# A minibinder against phosphinothricin acetyltransferase

The surface covered by this binder lies on phosphinothricin acetyltransferase from Weissella soli. It takes in one face of a helix near the N-terminus, the loop that follows, and a neighbouring patch formed by a strand end and a later turn. The binder, 85 residues long, met it with its second and third helices.

Target sequence: MTIRLATKADIPVMMDIYNQAVVRQGITADLTPKTLANREAWFAEHENDEQHPLFAYVNEAGMVVGYGYLGSFIDREGYDQVAELSYYFDHAAQGQGYGTKMVDWLINKALDLHYRKLIAIVAAGNVPSGKILSKFEFTLKGLLPEVMYTGAQFVDVEYWYLDISDRIWD

Starting binder sequence: MEELKKKLKEIVDEILADKSLTGDERYAELFTRTYNLFEKSPAGRKIYFEFRQLLSLFNNELAKYPDDPEIRKEFDEFVDEIFSQ

Backbone model:
């Protein structure tokens, strides 16, 4: 099992994994599968920004089974020390502890990058993500009722919060 | 496995024949219907997981060039290969 920086060669599999989340609904706010061109542009934003790294999760067979990244929470200078934490795994690879390992990895990278706070934004029906975040002491700090349309219904969006500013610098 | 292969080729035939679709709409239909087809059985799920990167690339090419016989030939050969095992 290896977590590494994503490369351009990973774009098709990361696109596929994301589009699984889109089609299954209730995980992401996008309603229509994203194209290769869209994902290439998205990748270029991360590739050019060392403060918002994108990582691929590679299994023992050498297959990319998921990805995760640190993103901008709010794109204003006063929020520069806050990152949004996101991750997606191939549906067939879920339930094997990969999400837990990715969240641990991203927290450590956020410490290396000197972030003070982490935010995860989760649709309310995404119970596995809430369980993973709770293991790392994220707490639910906000709920916006029925703000996200899934293609079938409106669901709540949860804001999960972790303070890492008190941890020892490595 | 022959039934899954046949249904896959039928789905692609149906989507590419619909001239009312834009390229983006074709990609969305190709992805959605093929993903859902493979998810119906454990054998289908295993094949999809193993070959999803190539399937995803072919969905993009088929959507972009729905009338290109070389792309369709390459896709059909790929499908025949992955189901001949």
């Amino acid at each position: 099992m290896t977590i590494r920086l994503a490369t351009k060669a990973d774009i098709p599999v990361m696109m596929d994994i994301y589009n699984q989340a889109v089609v299954r609904q209730g995980i992401t706010a996008d309603l229509t599968p994203k194209t290769l061109a869209n994902r290439e542009a998205w990748f270029a934003e991360h590739e050019n920004d060392e403060q918002h790294p994108l990582f691929a999760y590679v299994n023992e067979a050498g297959m990319v089974v998921g990805y995760g990244y640190l993103g901008s929470f709010i794109d204003r200078e006063g929020y520069d020390q806050v990152a949004e934490l996101s991750y997606y795994f191939d549906h067939a690879a879920q339930g094997q502890g990969y999400g837990t390992k990715m969240v641990d990895w991203l927290i450590n990278k956020a410490l290396d990058l000197h972030y003070r706070k982490l935010i995860a934004i989760v649709a309310a029906g995404n119970v596995p993500s809430g369980k993973i975040l709770s293991k790392f002491e994220f707490t639910l700090k906000g709920l916006l009722p029925e703000v996200m349309y899934t293609g079938a219904q409106f669901v709540d969006v949860e804001y999960w919060y972790l303070d890492i500013s008190d941890r020892i610098w490595d | 496995m022959e039934e899954l292969k046949k249904k896959l080729k039928e789905i692609v035939d149906e989507i590419l024949a619909d001239k009312s679709l834009t390229g983006d709409e074709r990609y969305a239909e190709l992805f959605t219907r093929t993903y859902n087809l493979f998810e119906k059985s454990p054998a289908g799920r295993k094949i999809y997981f193993e070959f999803r990167q190539l399937l995803s690339l072919f969905n993009n090419e088929l959507a972009k060039y729905p009338d290109d016989p070389e792309i369709r030939k390459e896709f059909d050969e790929f499908v025949d290969e992955i189901f001949s095992q």

All structures and binding effects here were computed, and however plausible, none was measured. Each mutant was made from, and compared with, the best design so far, called the reference.

## 1. R52E/L57I

In binder helix 3, Arg52 formed a salt bridge with target Asp90, lay against Asp16 and hydrogen-bonded to the backbone of Val64. Binder Leu57 rested on target Pro12. With R52E/L57I applied, contact with the target was predicted to remain about as strong, and the starting design stayed the reference.

Glu52 put a negative charge near both aspartates, Ile57 made no steady contact, and binder Tyr48 stopped packing against target Asp16. These changes look unfavourable, so the contacts do not explain the outcome.

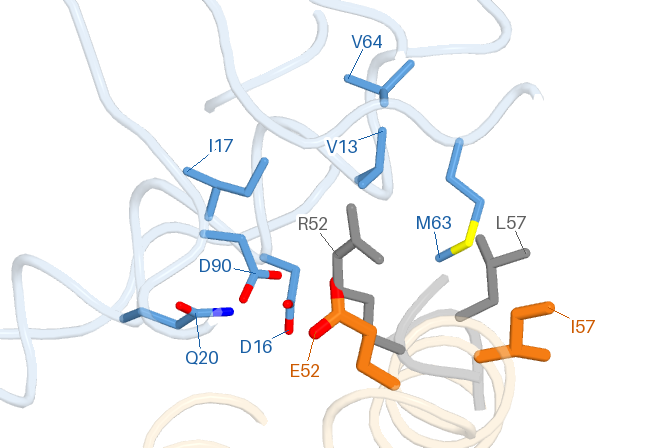
The R52E/L57I mutant near target Asp16, Val64 and Asp90, with old side chains in gray, new in orange and target residues in blue. The close-ups each come from a single predicted structure, whose polar contacts are dashed; some don't hold up in repeat predictions, and the text doesn't count them.

## 2. F51H

Binder Phe51, in helix 3, had no steady contact with the target. In the F51H mutant, predicted recognition of the target improved, and it became the reference.

His51 made no steady contact either. The smaller, more polar ring may have influenced how the binder's own helices sat, but the interface offered no explanation.

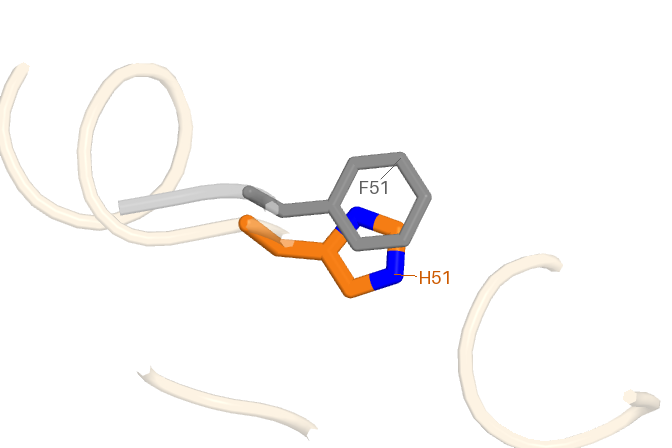
Close-up of F51H, with no target residue near enough to be drawn.

## 3. Y35L

Tyr35, in binder helix 2, lay across target Gln20, Val23 and Arg24 and hydrogen-bonded to that arginine. What Y35L produced was weaker predicted binding, and it was dropped.

Leu35 still touched Gln20 and Val23 but lost Arg24. Leucine can supply a nonpolar surface, but it probably lacked the reach and the hydroxyl needed to engage the arginine.

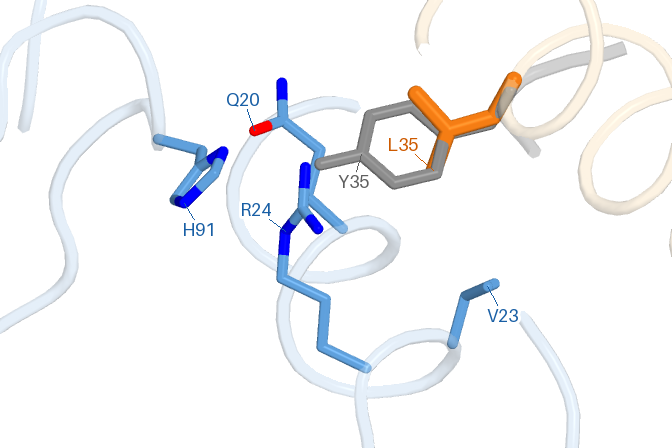
Close-up of Y35L beside target Gln20, Val23 and Arg24.

## 4. T32W/N60K

Binder Thr32, in helix 2, sat against target Val23, while Asn60, in helix 3, only grazed target Met15 and Leu36. Predicted affinity after T32W/N60K was greatly reduced, and the pair was discarded.

The mutant could not be placed reliably on the target. Tryptophan may have been too bulky for the space beside Val23, or lysine ill-suited to its nonpolar neighbours. Neither was tried alone.

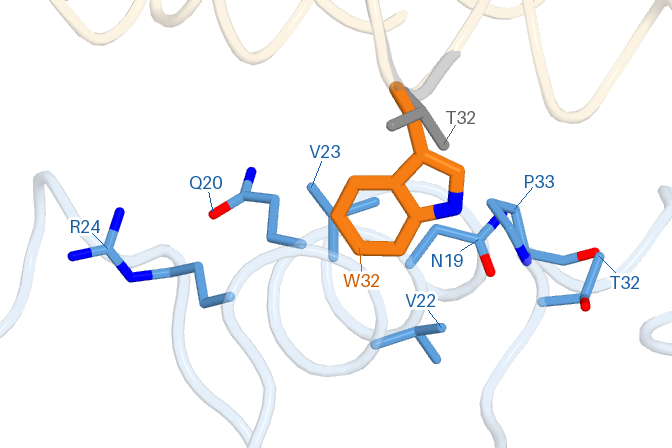
T32W, with the mutant laid onto the earlier design's pose, near target Val23, Thr32 and Pro33.

## 5. Y35E

This substitution again replaced the binder tyrosine that covered target Gln20, Val23 and Arg24. When Y35E was applied, modelled contact with the target weakened sharply, and Tyr35 was retained.

No dependable binding arrangement emerged. Glutamate might in principle pair with Arg24, but it offers little cover for Val23 and is costly to bury. Since leucine was less damaging, the position probably needed nonpolar bulk first and a hydrogen bond second.

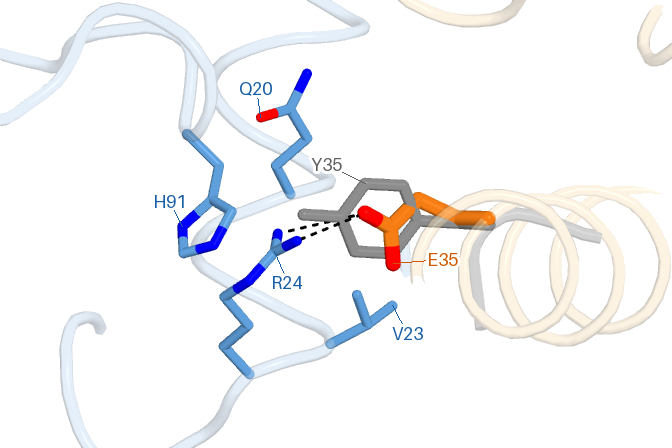
Close-up of Y35E with target Gln20, Val23 and Arg24.

## 6. Y48R

Tyr48, in binder helix 3, leaned on target Asp16 and hydrogen-bonded to it. In the Y48R mutant, computed recognition of the target was better than in the reference, so it took over, carrying F51H with it.

Arg48 formed a salt bridge with Asp16. Arginine preserves long reach and hydrogen bonding while adding a complementary charge, which likely accounted for the gain. Elsewhere, binder Tyr27 settled against target Pro33 and Lys34, and binder Arg52 ceased packing on Asp16.

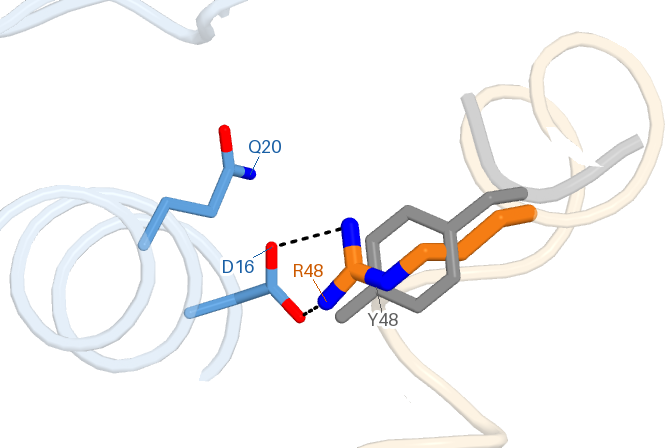
Close-up of Y48R next to target Asp16 and Gln20.

## 7. R48N

Binder Arg48 now held the salt bridge to target Asp16. R48N produced much weaker predicted binding and was not kept.

Asn48, neutral and probably too short, made no steady contact. The rest of helix 3 also changed its grip: Phe49 left target Met63, and Arg52 lost its bonds to target Val64 and Asp90. Binder Glu50 took up Met63 and Gln53 took up the Val64 backbone, apparently without making good the loss.

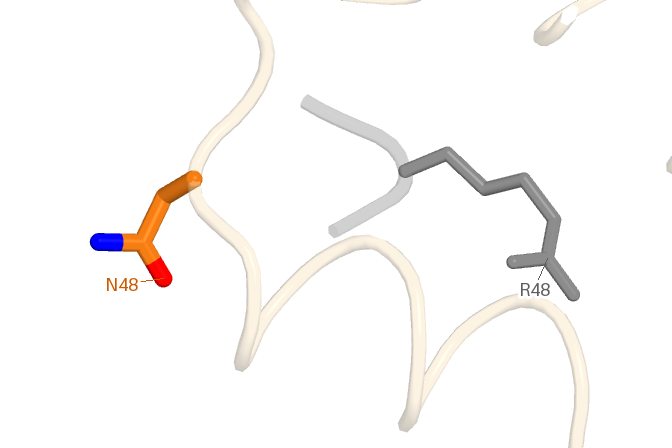
R48N, with the old binder laid onto the new pose and no target residue close enough to be drawn.

## 8. Y27F/N36F

In binder helix 2, Tyr27 hydrogen-bonded to target Asn19 and lay along Pro33, Lys34 and Thr35. Binder Asn36 only brushed target Val23. Predicted affinity after Y27F/N36F improved, and this mutant, which also carried F51H and Y48R, became the reference.

Phe27 gave up the hydrogen bond, kept the loop contacts and added target Met15. Phe36 packed against Val23, and binder Arg52 returned to target Asp16. Both rings plausibly buried more nonpolar surface, although their contributions could not be separated.

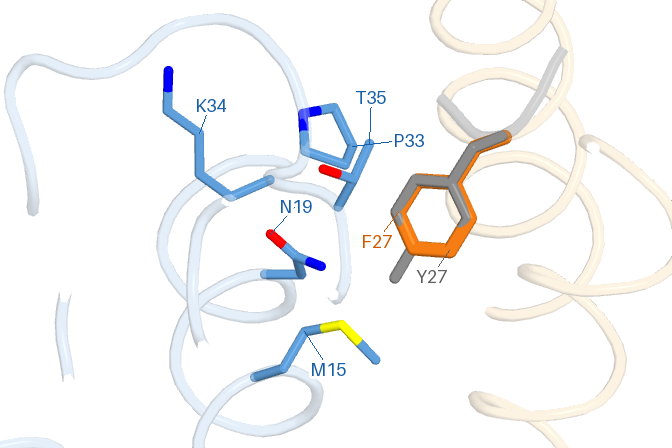
Close-up of Y27F among target Met15, Asn19, Pro33, Lys34 and Thr35.

## 9. F31D

Phe31, in binder helix 2, nestled among target Asp16, Asn19, Gln20, Val23 and Pro33. With F31D applied, contact with the target was expected to weaken greatly, and the reference stood.

Asp31 kept only Pro33 and brought a negative charge close to Asp16. Lost packing and repulsion could both have contributed.

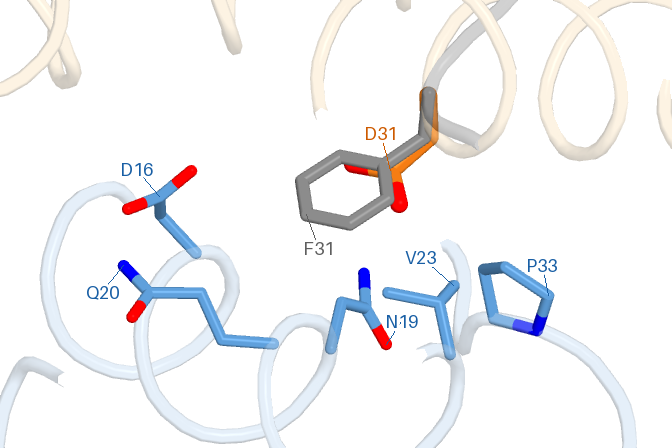
Close-up of F31D with target Asp16, Asn19, Gln20, Val23 and Pro33.

## 10. F31S

The same binder ring, bridging the target's helix and Pro33, was replaced with serine. In the F31S mutant, predicted recognition was far poorer than in the reference, and Phe31 stayed.

Ser31 also touched only Pro33. Binder Arg52 and Ser56 lost their packing and hydrogen bond, respectively, with target Asp16, although Arg48 gained a salt bridge to target Asp90. Because serine is uncharged, loss of the large ring was probably enough to explain both results at this position.

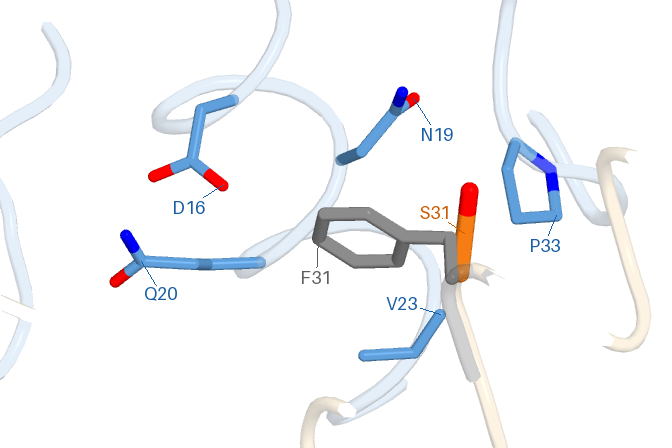
Close-up of F31S with target Asp16, Asn19, Gln20, Val23 and Pro33.

## 11. R48I

Here isoleucine replaced the binder arginine paired with target Asp16. What R48I produced was far weaker modelled binding, so it was set aside.

Ile48 had no steady target contact, and neighbouring Phe49 came away from target Asp90 and Ala92. Taken with tyrosine and asparagine, this suggested that position 48 needed a long side chain whose polar tip could reach Asp16, ideally with a positive charge.

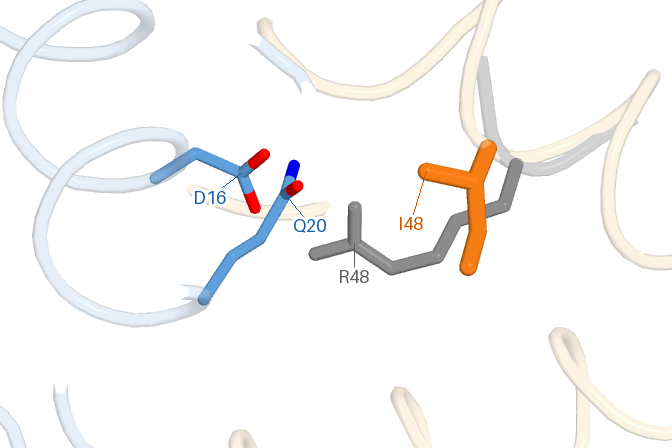
Close-up of R48I near target Asp16 and Gln20.

## 12. E39R/R52Q

Glu39, in binder helix 2, formed a salt bridge with target Arg24. Binder Arg52 touched target Val13 and Asp16 and bonded to Asp90 and the Val64 backbone. Predicted affinity after E39R/R52Q fell steeply, and neither substitution was carried forward.

Arg39 faced Arg24 with a like charge, and Gln52 retained only Val13. The earlier tolerance of R52E hinted that the reversal at position 39 mattered more, but that mutant had a different background and neither change here was isolated.

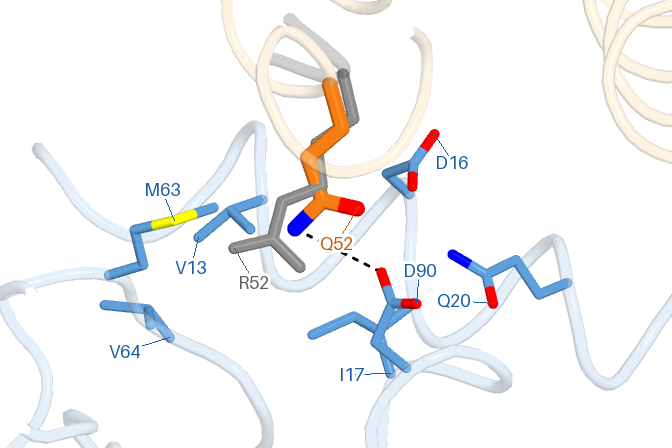
Close-up of R52Q with target Val13, Asp16, Val64 and Asp90.

## 13. F49L

Phe49, in binder helix 3, covered target Met63, Val65, Asp90 and Ala92. When F49L was applied, contact with the target was predicted to weaken, and the reference was kept.

Leu49 held Met63 and Ala92 but no longer reached Val65 or Asp90. A broad, flat ring seemed to span this patch better than a smaller, branched side chain.

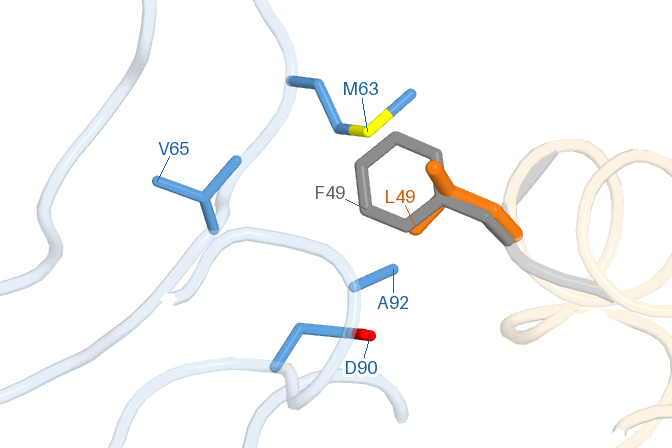
Close-up of F49L against target Met63, Val65, Asp90 and Ala92.

## 14. A28M

Ala28, in binder helix 2, rested on target Pro33. In the A28M mutant, computed recognition was poorer than in the reference, and alanine remained.

Met28 kept Pro33 and added target Thr32, so more contact did not mean a better prediction. The longer side chain may have crowded the loop or paid a price for being held still.

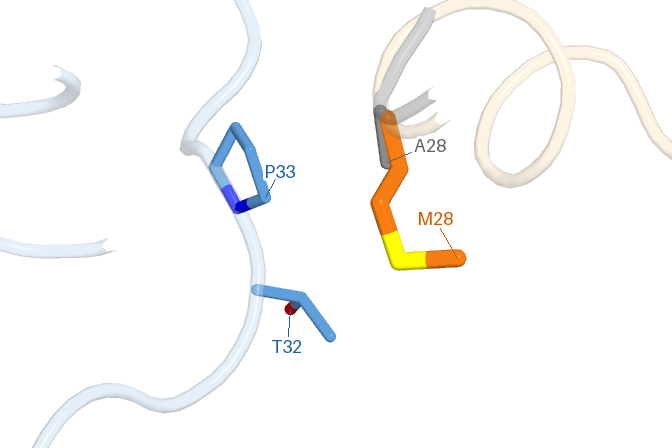
Close-up of A28M beside target Thr32 and Pro33.

## 15. D24E

Asp24, in binder helix 2, made only glancing contact with target Thr35. D24E left predicted binding essentially unaltered and was not adopted.

Glu24 touched Thr35 just as lightly. At this edge of the interface, a little more length with the same charge apparently made little difference.

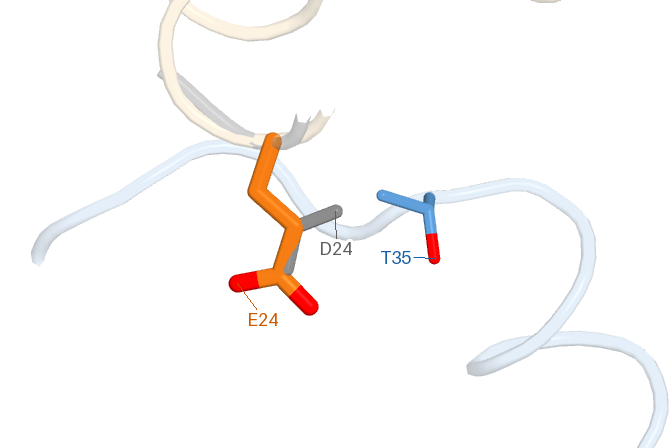
Close-up of D24E near target Thr35.

## 16. A28M/L57I

Binder Ala28 and Leu57 each rested on a target proline, Pro33 and Pro12 respectively. Predicted affinity after A28M/L57I was greatly reduced, and the reference stood.

Met28 again touched target Thr32 and Pro33, Ile57 made no steady contact, and binder Phe49 lost target Val65. The drop exceeded that of A28M alone, suggesting that L57I added harm, perhaps because isoleucine branches close to the backbone and missed Pro12. It lost the same contact alongside R52E with no net penalty, so its cost seemed to depend on context.

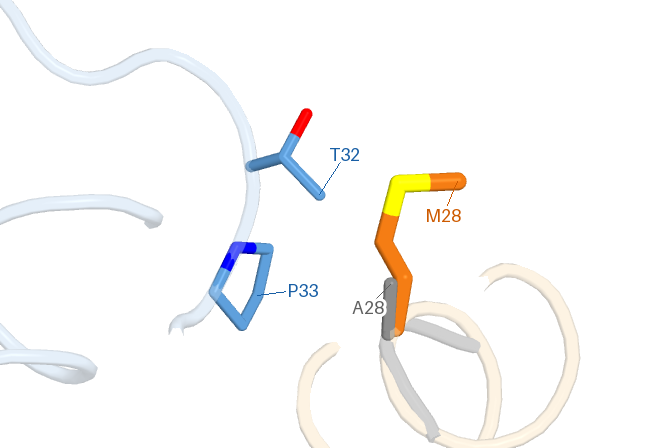
A28M in the double mutant, beside target Thr32 and Pro33.

## The resulting design

The best design was the reference established by mutant 8, carrying Y27F/N36F/Y48R/F51H. It was predicted to bind far better than the start, with a confidently modelled interface.

Final binder sequence: MEELKKKLKEIVDEILADKSLTGDERFAELFTRTYFLFEKSPAGRKIRFEHRQLLSLFNNELAKYPDDPEIRKEFDEFVDEIFSQ

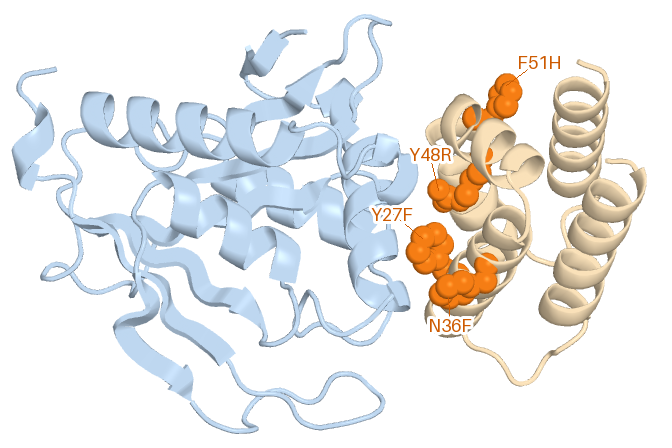
The final complex, with the target pale blue, the binder pale orange and the side chains that differ from the start as orange spheres.

## What this target wants from a binder

The predictions favoured broad aromatic side chains at three binder positions: Phe31 between the target's helix and Pro33, Tyr35 across target Gln20, Val23 and Arg24, and Phe49 over target Met63, Val65, Asp90 and Ala92. Phe27 by target Met15 and Phe36 on target Val23 were favoured as a pair.

The clearest charge preference was for binder Arg48 opposite target Asp16. Binder Glu39 and Arg52 complemented target Arg24 and Asp90, though neither was tested alone and the evidence on Arg52 was mixed. The models also preferred a small Ala28 against target Pro33 and, less certainly, Leu57 on target Pro12. His51 helped without steady target contact, and position 24 accepted either acidic residue.

The predictions argued against shrinking the rings at binder positions 31, 35 and 49, placing acids at 31 or 35, shortening position 48, enlarging position 28, and the combinations T32W/N60K and E39R/R52Q.